# Reading a minibinder's interface with a UspA domain

The starting design is a 66-residue minibinder that lays one strand and one helix against its target, a UspA domain-containing protein from a Candidatus Rokubacteria bacterium.

Target sequence: MWISGASRPSSSRACSPSSGSSDSVSHPFSPAVSHGWRWLIAKRILVPLSRRERTEAVLPMVADAAWSAGSTLRLFHVAPFPQMRTGPDGRVIAYVDQETDRREAESQEYLREVEARLDGVAVELRVQFGDPAHEIALEAEAFGADLIAMVTPKPRWLGPRLLGKVARRVLRRATAPVMLLRA

Starting design: MKKLIVIFFFKAKKPEEKKEEAKEMFPYFKDIFLRFLRRRGLSPSKLSPRFFNYGGSFIFEFEIDQ

The predicted pose of the binder on its target:
């Protein structure tokens, strides 16, 4: 007998089985996990970048992590020390201070291009001159980095465990954890 | 087929507690990796965490096919 009134289970819906399910699911996981996650999640992530080494491949992963945790990313580029440039006739084409300014401006523009692709994430930009592994380790300490996130090359003919020179040197110097993407 | 390999390195603060420190850190590195996969619509069908002693550090290695 299928009368519309025969399906009157709507009146038996007065009890709240959903509240029972919510109670079992609402067991105090959220508050305790939330405060535990904050001190264990990387809050200050140093991201070494270079235009020439496909280092930007790490960005989607660190951006997701930073978005989730409210982290600050410091995008960090190490440029080589500038040298004075002379022409074939010995005349100075660019003095060291002019070349330094040019390289810093180029590096800042590069980092701003990367920053523009990182919506909704707190980002700081930093340029330094020197040896990459040395400067990365120093910057991690100065920034108080909880994580260093970088790319290491994937050698096609040397096997899967060979790390790039910069990555190996950073691992030796740095005290913060290091996330390496092999690209 | 292309493999995406993410490696996490850390130095234990107390060498005698390396295993316990690794257990504490593993869920957070795993969460970073899983969130990345989810946003890209990838399945973690080959999530194979491994522990290596490399220069006094433990290594977590994750791998997916892409």
């Amino acid at each position: 007998m299928w009368i519309s009134g025969a399906s009157r289970p709507s009146s038996s819906r007065a009890c709240s089985p959903s509240s029972g399910s919510s109670d079992s699911v609402s067991h105090p996981f959220s508050p305790a996990v939330s405060h535990g996650w904050r001190w264990l999640i990387a809050k200050r992530i140093l991201v070494p970048l270079s235009r020439r080494e496909r280092t930007e491949a790490v960005l989607p992963m660190v951006a997701d992590a930073a978005w989730s945790a409210g982290s600050t990313l410091r995008l960090f580029h190490v440029a080589p020390f500038p040298q004075m440039r002379t022409g074939p006739d010995g005349r100075v084409i660019a003095y060291v201070d002019q070349e330094t300014d040019r390289r810093e401006a180029e590096s800042q523009e590069y980092l701003r291009e990367v920053e523009a692709r990182l919506d909704g994430v707190a980002v700081e930009l930093r340029v330094q001159f020197g040896d990459p592994a040395h400067e990365i380790a120093l910057e991690a300490e100065a920034f108080g980095a909880d994580l260093i996130a970088m790319v290491t090359p994937k050698p096609r003919w040397l096997g899967p465990r060979l790390l790039g020179k910069v990555a190996r040197r950073v691992l030796r110097r740095a005290t913060a954890p290091v996330m390496l993407l092999r690209a | 087929m292309k493999k995406l390999i993410v490696i996490f390195f850390f130095k234990a603060k107390k060498p005698e507690e390396k295993k316990e420190e690794a257990k504490e850190m593993f869920p957070y590195f795993k969460d970073i990796f899983l969130r990345f996969l989810r946003r890209r619509g990838l399945s973690p069908s080959k999530l194979s965490p491994r522990f290596f002693n490399y220069g006094g550090s433990f290594i977590f290695e994750f791998e997916i096919d892409q």

The binder's first strand pairs with a target strand through backbone hydrogen bonds, Ile5 to target Arg182, Ile7 to Leu180 and Phe9 to Val178. The binder's helix crosses the target helix bearing Pro60, Met61, Asp64 and Ser68. Every structure and binding outcome here is a computational estimate, and none has been measured. Each variant is compared with the parent sequence, meaning the best design so far, and all edits are to the binder.

## The helix face and the first strand

Does Phe33 to His disrupt association with the target? Yes, predicted association is severely disrupted. Phe33, in the helix, rests against target Met61, and with histidine the model cannot place the binder reliably. A polar ring may be a poor neighbour for this greasy patch.

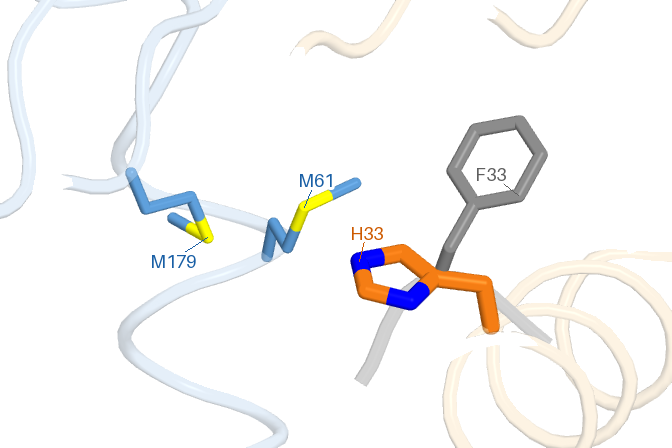
Phe33 to His beside target Met61 and Met179, with the old side chain gray, the new one orange and target residues blue. Here and below, any dashes link polar atoms that lie close in one sampled model; some don't hold up in repeat predictions, and the text doesn't count them.

Is Phe29 to Ile, together with Tyr54 to Met, enhancing, neutral or detrimental? Detrimental, by prediction. Phe29, in the helix, only grazes target Leu147 and Pro177, while Tyr54, in the second strand, brushes Leu163, Arg168 and Leu171. The variant has no dependable placement, and with two rings removed at once, we cannot blame either edit alone.

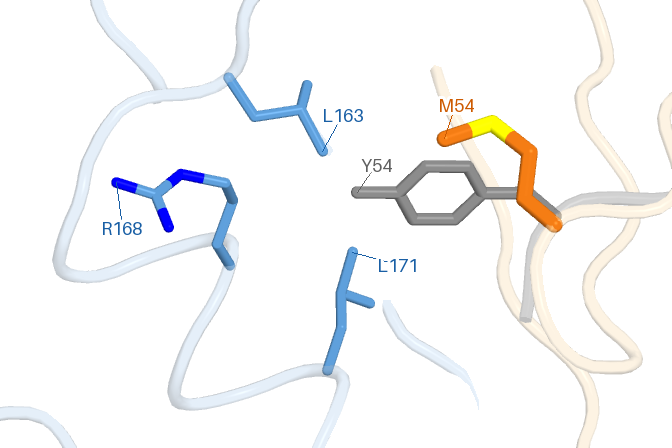
Tyr54 to Met, overlaid on the parent's pose, with target Leu163, Arg168 and Leu171.

Does the Phe29 to Leu variant retain less affinity than the parent sequence? Yes, it is expected to retain less. Leucine keeps the position hydrophobic, yet the binding arrangement becomes uncertain. The phenyl ring's size or flatness may matter more than its light contact with target Leu147 and Pro177 suggests.

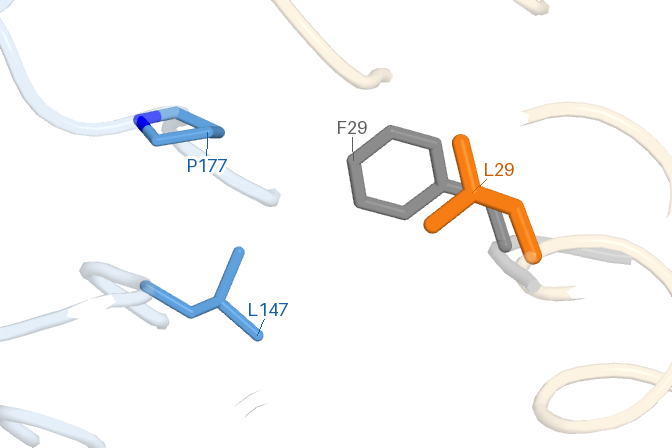
Phe29 to Leu, overlaid on the parent's pose, with target Leu147 and Pro177.

Is Asp31 to Tyr an upgrade? No, it is a predicted downgrade. Asp31 sits in the helix without any lasting target contact, and the tyrosine variant cannot be positioned with confidence. Trading a charge for a bulky ring costs something here, but the contacts do not say why.

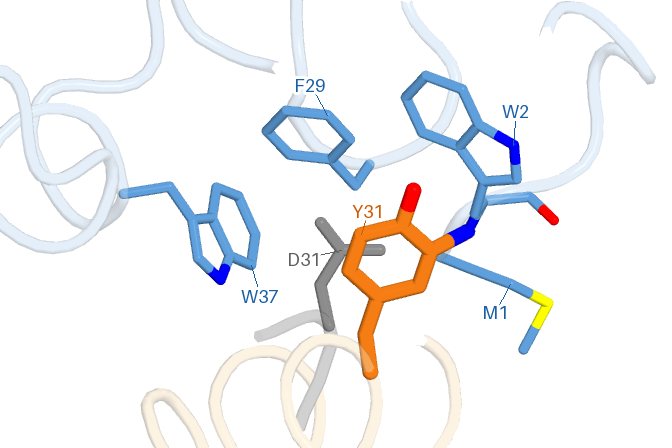
Asp31 to Tyr, with target Met1, Trp2, Phe29 and Trp37.

True or false: would the Phe29 to Tyr variant outperform the parent sequence? False, it is modelled to underperform. The ring survives and only a hydroxyl is added, but again no trustworthy pose emerges. Taken with the leucine result, this suggests that the space near target Leu147 and Pro177 suits a side chain that is both aromatic and nonpolar.

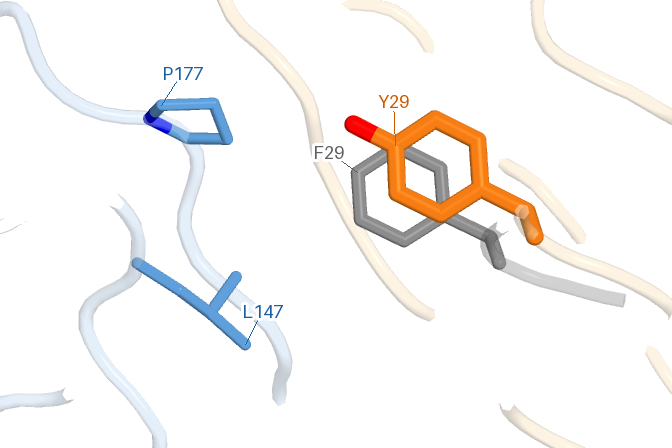
Phe29 to Tyr, overlaid on the parent's pose, with target Leu147 and Pro177.

Does Leu4 to Val reduce binding? Yes, it reduces predicted binding. Leu4, early in the first strand, leans on target Leu181. The variant's placement is unresolved, but valine is shorter and may fail to reach that partner. The starting design remains the parent sequence.

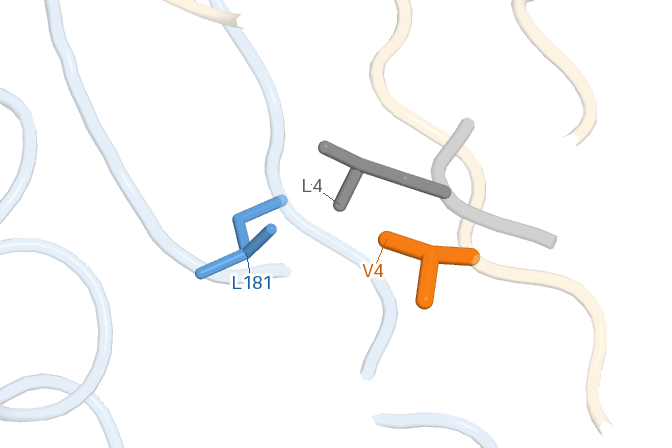
Leu4 to Val beside target Leu181.

## Around target Met61 and Leu171

Does Phe33 to Val disrupt association? No, predicted association is greatly promoted. Valine gives up the contact with target Met61 and makes no regular contact of its own. The binder shifts, however, and its Phe29 now settles against target Pro177.

Recall that histidine fared badly here. A reasonable inference is that a ring crowds this position, and a polar ring suits it still less, whereas a small hydrophobic group lets the helix seat itself. Val33 is carried forward.

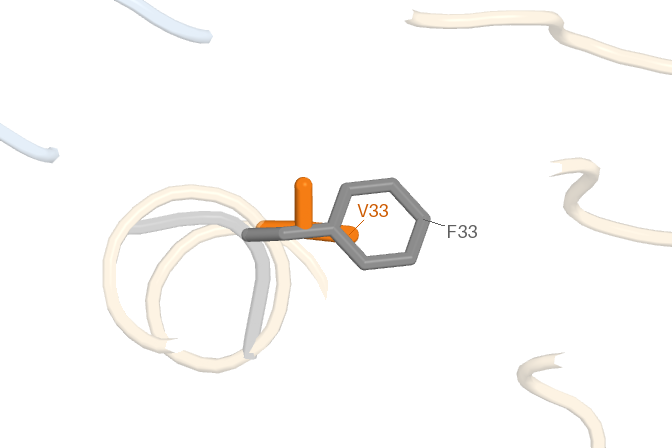
Phe33 to Val, with the earlier binder overlaid on the variant's pose and no target residue near enough to draw.

How should we classify Phe9 to Tyr combined with Phe36 to Tyr: enhancing, neutral or detrimental? Enhancing, according to the model. In the first strand, Tyr9 keeps the backbone bond to target Val178 and the contact with Leu171, but lets go of Leu163 and Leu180. In the helix, Tyr36 covers target Pro60 and Met61 just as phenylalanine did. Elsewhere, binder Phe10, Lys13 and Met25 come to lie against target Trp39.

Tyrosine may suit sites where a ring can meet hydrophobic partners while its hydroxyl faces water, though we cannot apportion credit between the edits. Both join Val33 in the parent sequence.

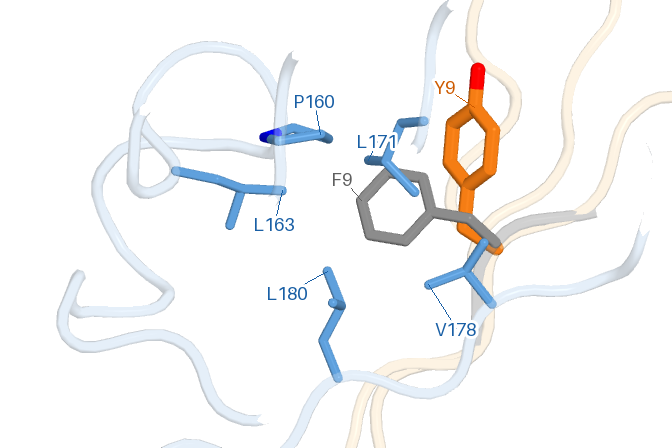
Phe9 to Tyr among target Pro160, Leu163, Leu171, Val178 and Leu180.

## The flanks of the interface

Does the Tyr54 to Glu variant retain less affinity than this parent? No, it is predicted to retain about the same. Tyr54 has no persistent partner in the current pose, whereas glutamate forms a salt bridge with target Arg161. The binder also moves, bringing its Ile5 against target Arg182 and losing the Phe10, Lys13 and Met25 contacts with target Trp39. Gains and losses may cancel, and the edit is not kept.

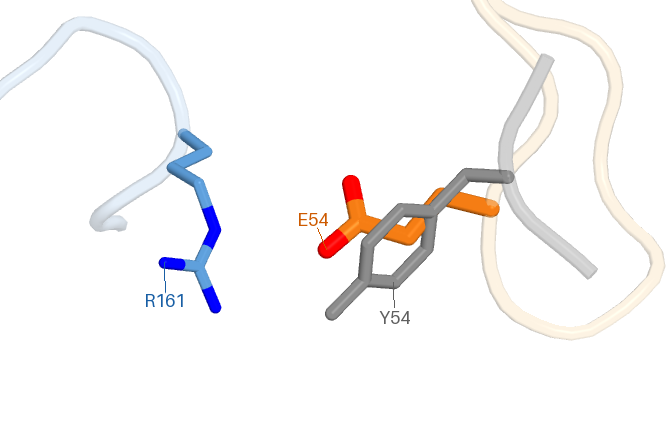
Tyr54 to Glu beside target Arg161.

Is Leu4 to Ile, paired with Tyr28 to Ile, an upgrade? No, the prediction makes it more of a sidegrade. Ile4 only skims target Leu181 and Arg182, where leucine sat firmly against Leu181. In the helix, Ile28 keeps the tyrosine's contact with target Ile41 and adds Trp37. Binder Met25 switches from target Trp39 to Trp37, and binder Phe10 also leaves Trp39. Hydrophobic contacts seem to be reshuffled without net benefit, so the parent stands.

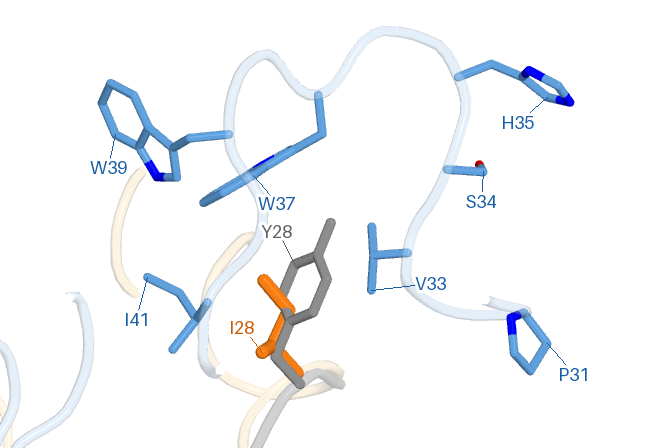
Tyr28 to Ile, with nearby target residues including Trp37, Trp39 and Ile41.

Would the Arg35 to Pro variant outperform the parent sequence, true or false? False, it is expected to underperform. Arg35 lies along target Ser68 and hydrogen-bonds to it, while proline touches Asp64 and Ser68 without that bond. The binder shifts off target Trp39. Its Tyr28 finds target Leu147 and the backbone of Asp146, and its Ile5 meets target Arg182, but these gains apparently fall short. Proline also lacks the backbone NH that a helix needs, which probably adds to the cost.

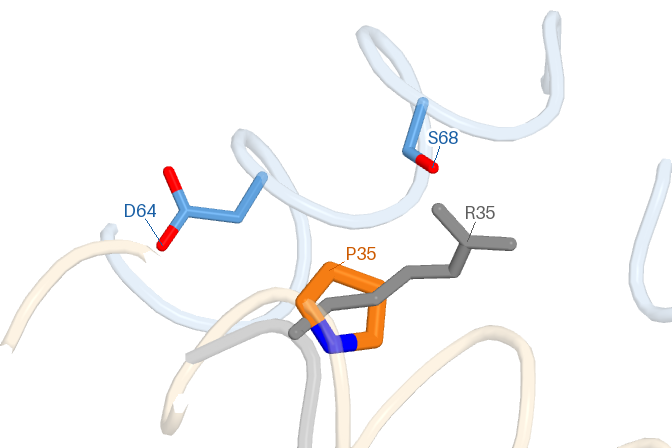
Arg35 to Pro beside target Asp64 and Ser68.

Does Lys14 to Asp, together with Arg35 to Pro, reduce binding? Yes, computed binding falls sharply. Pro35 touches target Asp64, Ala65 and Ser68, again without the hydrogen bond. The pose shifts, binder Tyr28 and Ile32 meet target Leu147, and the contacts with target Trp39 disappear.

Since proline alone costs less, the charge reversal seems to deepen the loss in this setting. Yet neither lysine nor aspartate at loop position 14 holds on to the target, so direct contacts cannot explain it. Neither proline variant is kept.

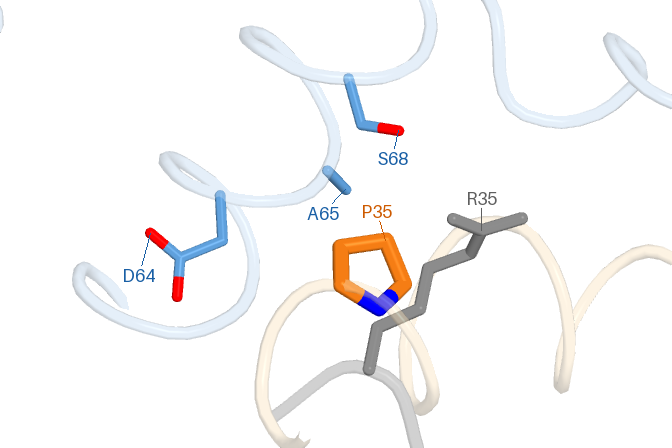
Arg35 to Pro in the variant also carrying Lys14 to Asp, with target Asp64, Ala65 and Ser68.

## The strands and the helix rim

Does Ile7 to Leu, with Phe52 to Tyr, disrupt association? Yes, association is weakened in the model. Leu7 preserves the backbone bond to target Leu180. In the second strand, Tyr52 just reaches target Arg161, where phenylalanine had no steady partner, and binder Ile5 gains contact with target Arg182. Nothing in these contacts accounts for the decline.

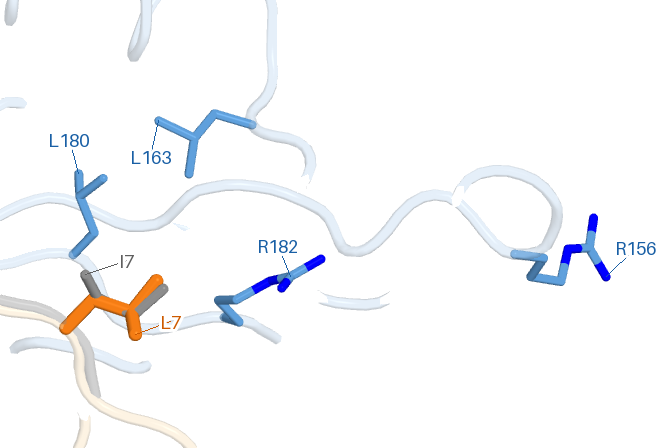
Ile7 to Leu in the variant also carrying Phe52 to Tyr, with target Arg156, Leu163, Leu180 and Arg182.

Is Asp31 to Asn, alongside Arg38 to Lys, enhancing, neutral or detrimental? Neutral, as predicted affinity scarcely moves. Neither helix position engages the target consistently, before or after. Both edits keep a polar side chain of similar size, which may be why they are tolerated where Tyr31, on the starting design, was not. The parent is unchanged.

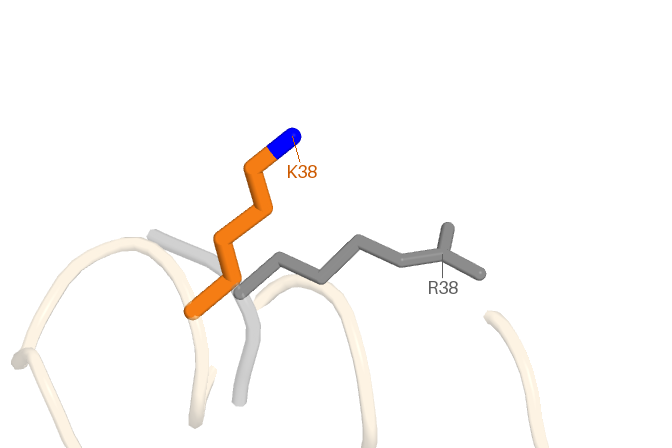
Arg38 to Lys, with no target residue near enough to draw.

Does the variant with only Ile7 to Leu retain less affinity than the parent sequence? Yes, the model has it retaining less, so this edit is costly even without Tyr52. The backbone bond to target Leu180 persists, but the binder shifts, its Ile5 meeting target Arg182 and its Phe10 leaving target Trp39. Isoleucine branches close to the backbone and favors strand geometry, so it may hold the paired strand in better shape.

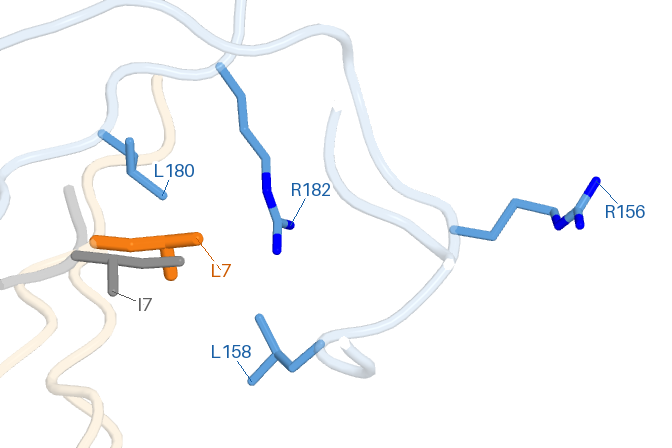
Ile7 to Leu, with target Arg156, Leu158, Leu180 and Arg182.

Is Tyr28 to Ile, combined with Asp31 to Asn, an upgrade? No, it is a predicted sidegrade. Ile28 maintains the contact with target Ile41, Asn31 stays uninvolved, and binder Phe10 loses target Trp39. Both variants containing Ile28 roughly tie with the parent, suggesting that hydrophobic contact here need not come from a ring. These edits are left behind.

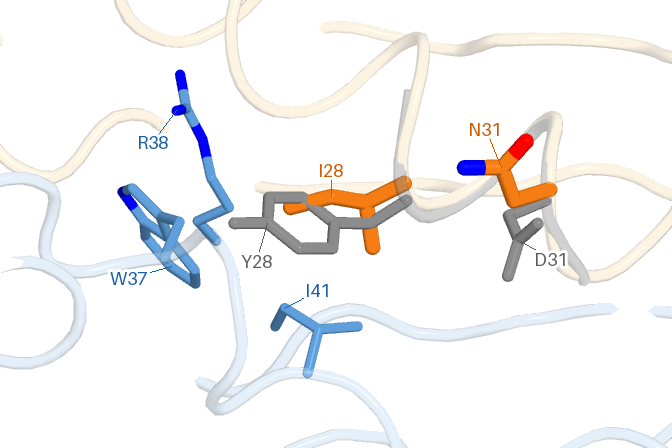
Tyr28 to Ile and Asp31 to Asn, with the earlier binder overlaid on the variant's pose and target Trp37, Arg38 and Ile41 drawn.

## What the target asks of a binder

The best design carries Phe9 to Tyr, Phe33 to Val and Phe36 to Tyr. It is predicted to bind far better than the starting design, with a confidently modelled interface.

Final design: MKKLIVIFYFKAKKPEEKKEEAKEMFPYFKDIVLRYLRRRGLSPSKLSPRFFNYGGSFIFEFEIDQ

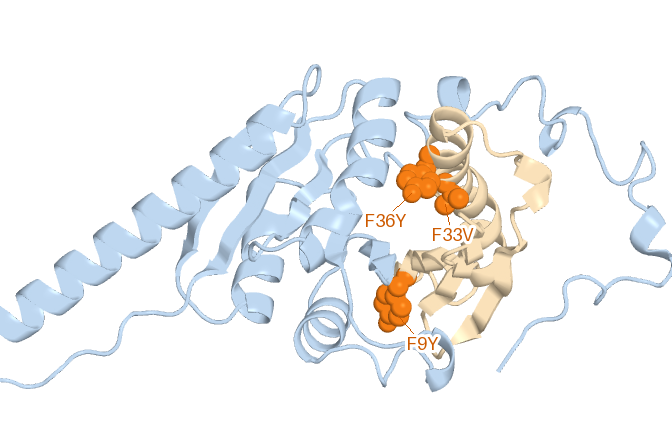
The final complex, with the target pale blue, the binder pale orange and side chains that differ from the start as orange spheres.

The predictions favor a binder strand that pairs with the target through positions 5, 7 and 9, with Ile7 preferred over leucine. Hydrophobic side chains accompany the pairing: Leu4 against target Leu181, Val6 and Phe8 against Met179, and Tyr9 against Leu171. Binder Lys11 hydrogen-bonds to the target backbone at Leu171, Arg172 and Ala174.

Along the helix, they favor Phe29 against target Ile41 and Pro177, Ile32 and Tyr36 over Met61, and a small, nonpolar Val33. The tyrosines at 9 and 36 are supported only as a pair. Polar contacts border this patch, with binder Arg35 bonding to target Ser68, binder Arg39 and Arg40 pairing with target Asp64, and binder Glu17 and Glu24 pairing with target Arg38. Contacts with target Trp39 appear in the best design, though a variant can lose them and still tie.

The predictions discourage histidine or phenylalanine at 33, proline at 35 (especially with Asp14) and leucine at 7. On the starting design, they also disfavor leucine or tyrosine at 29, valine at 4 and tyrosine at 31. Above all, they favor side chains that let the strand and helix sit well together, even when that means giving up a contact.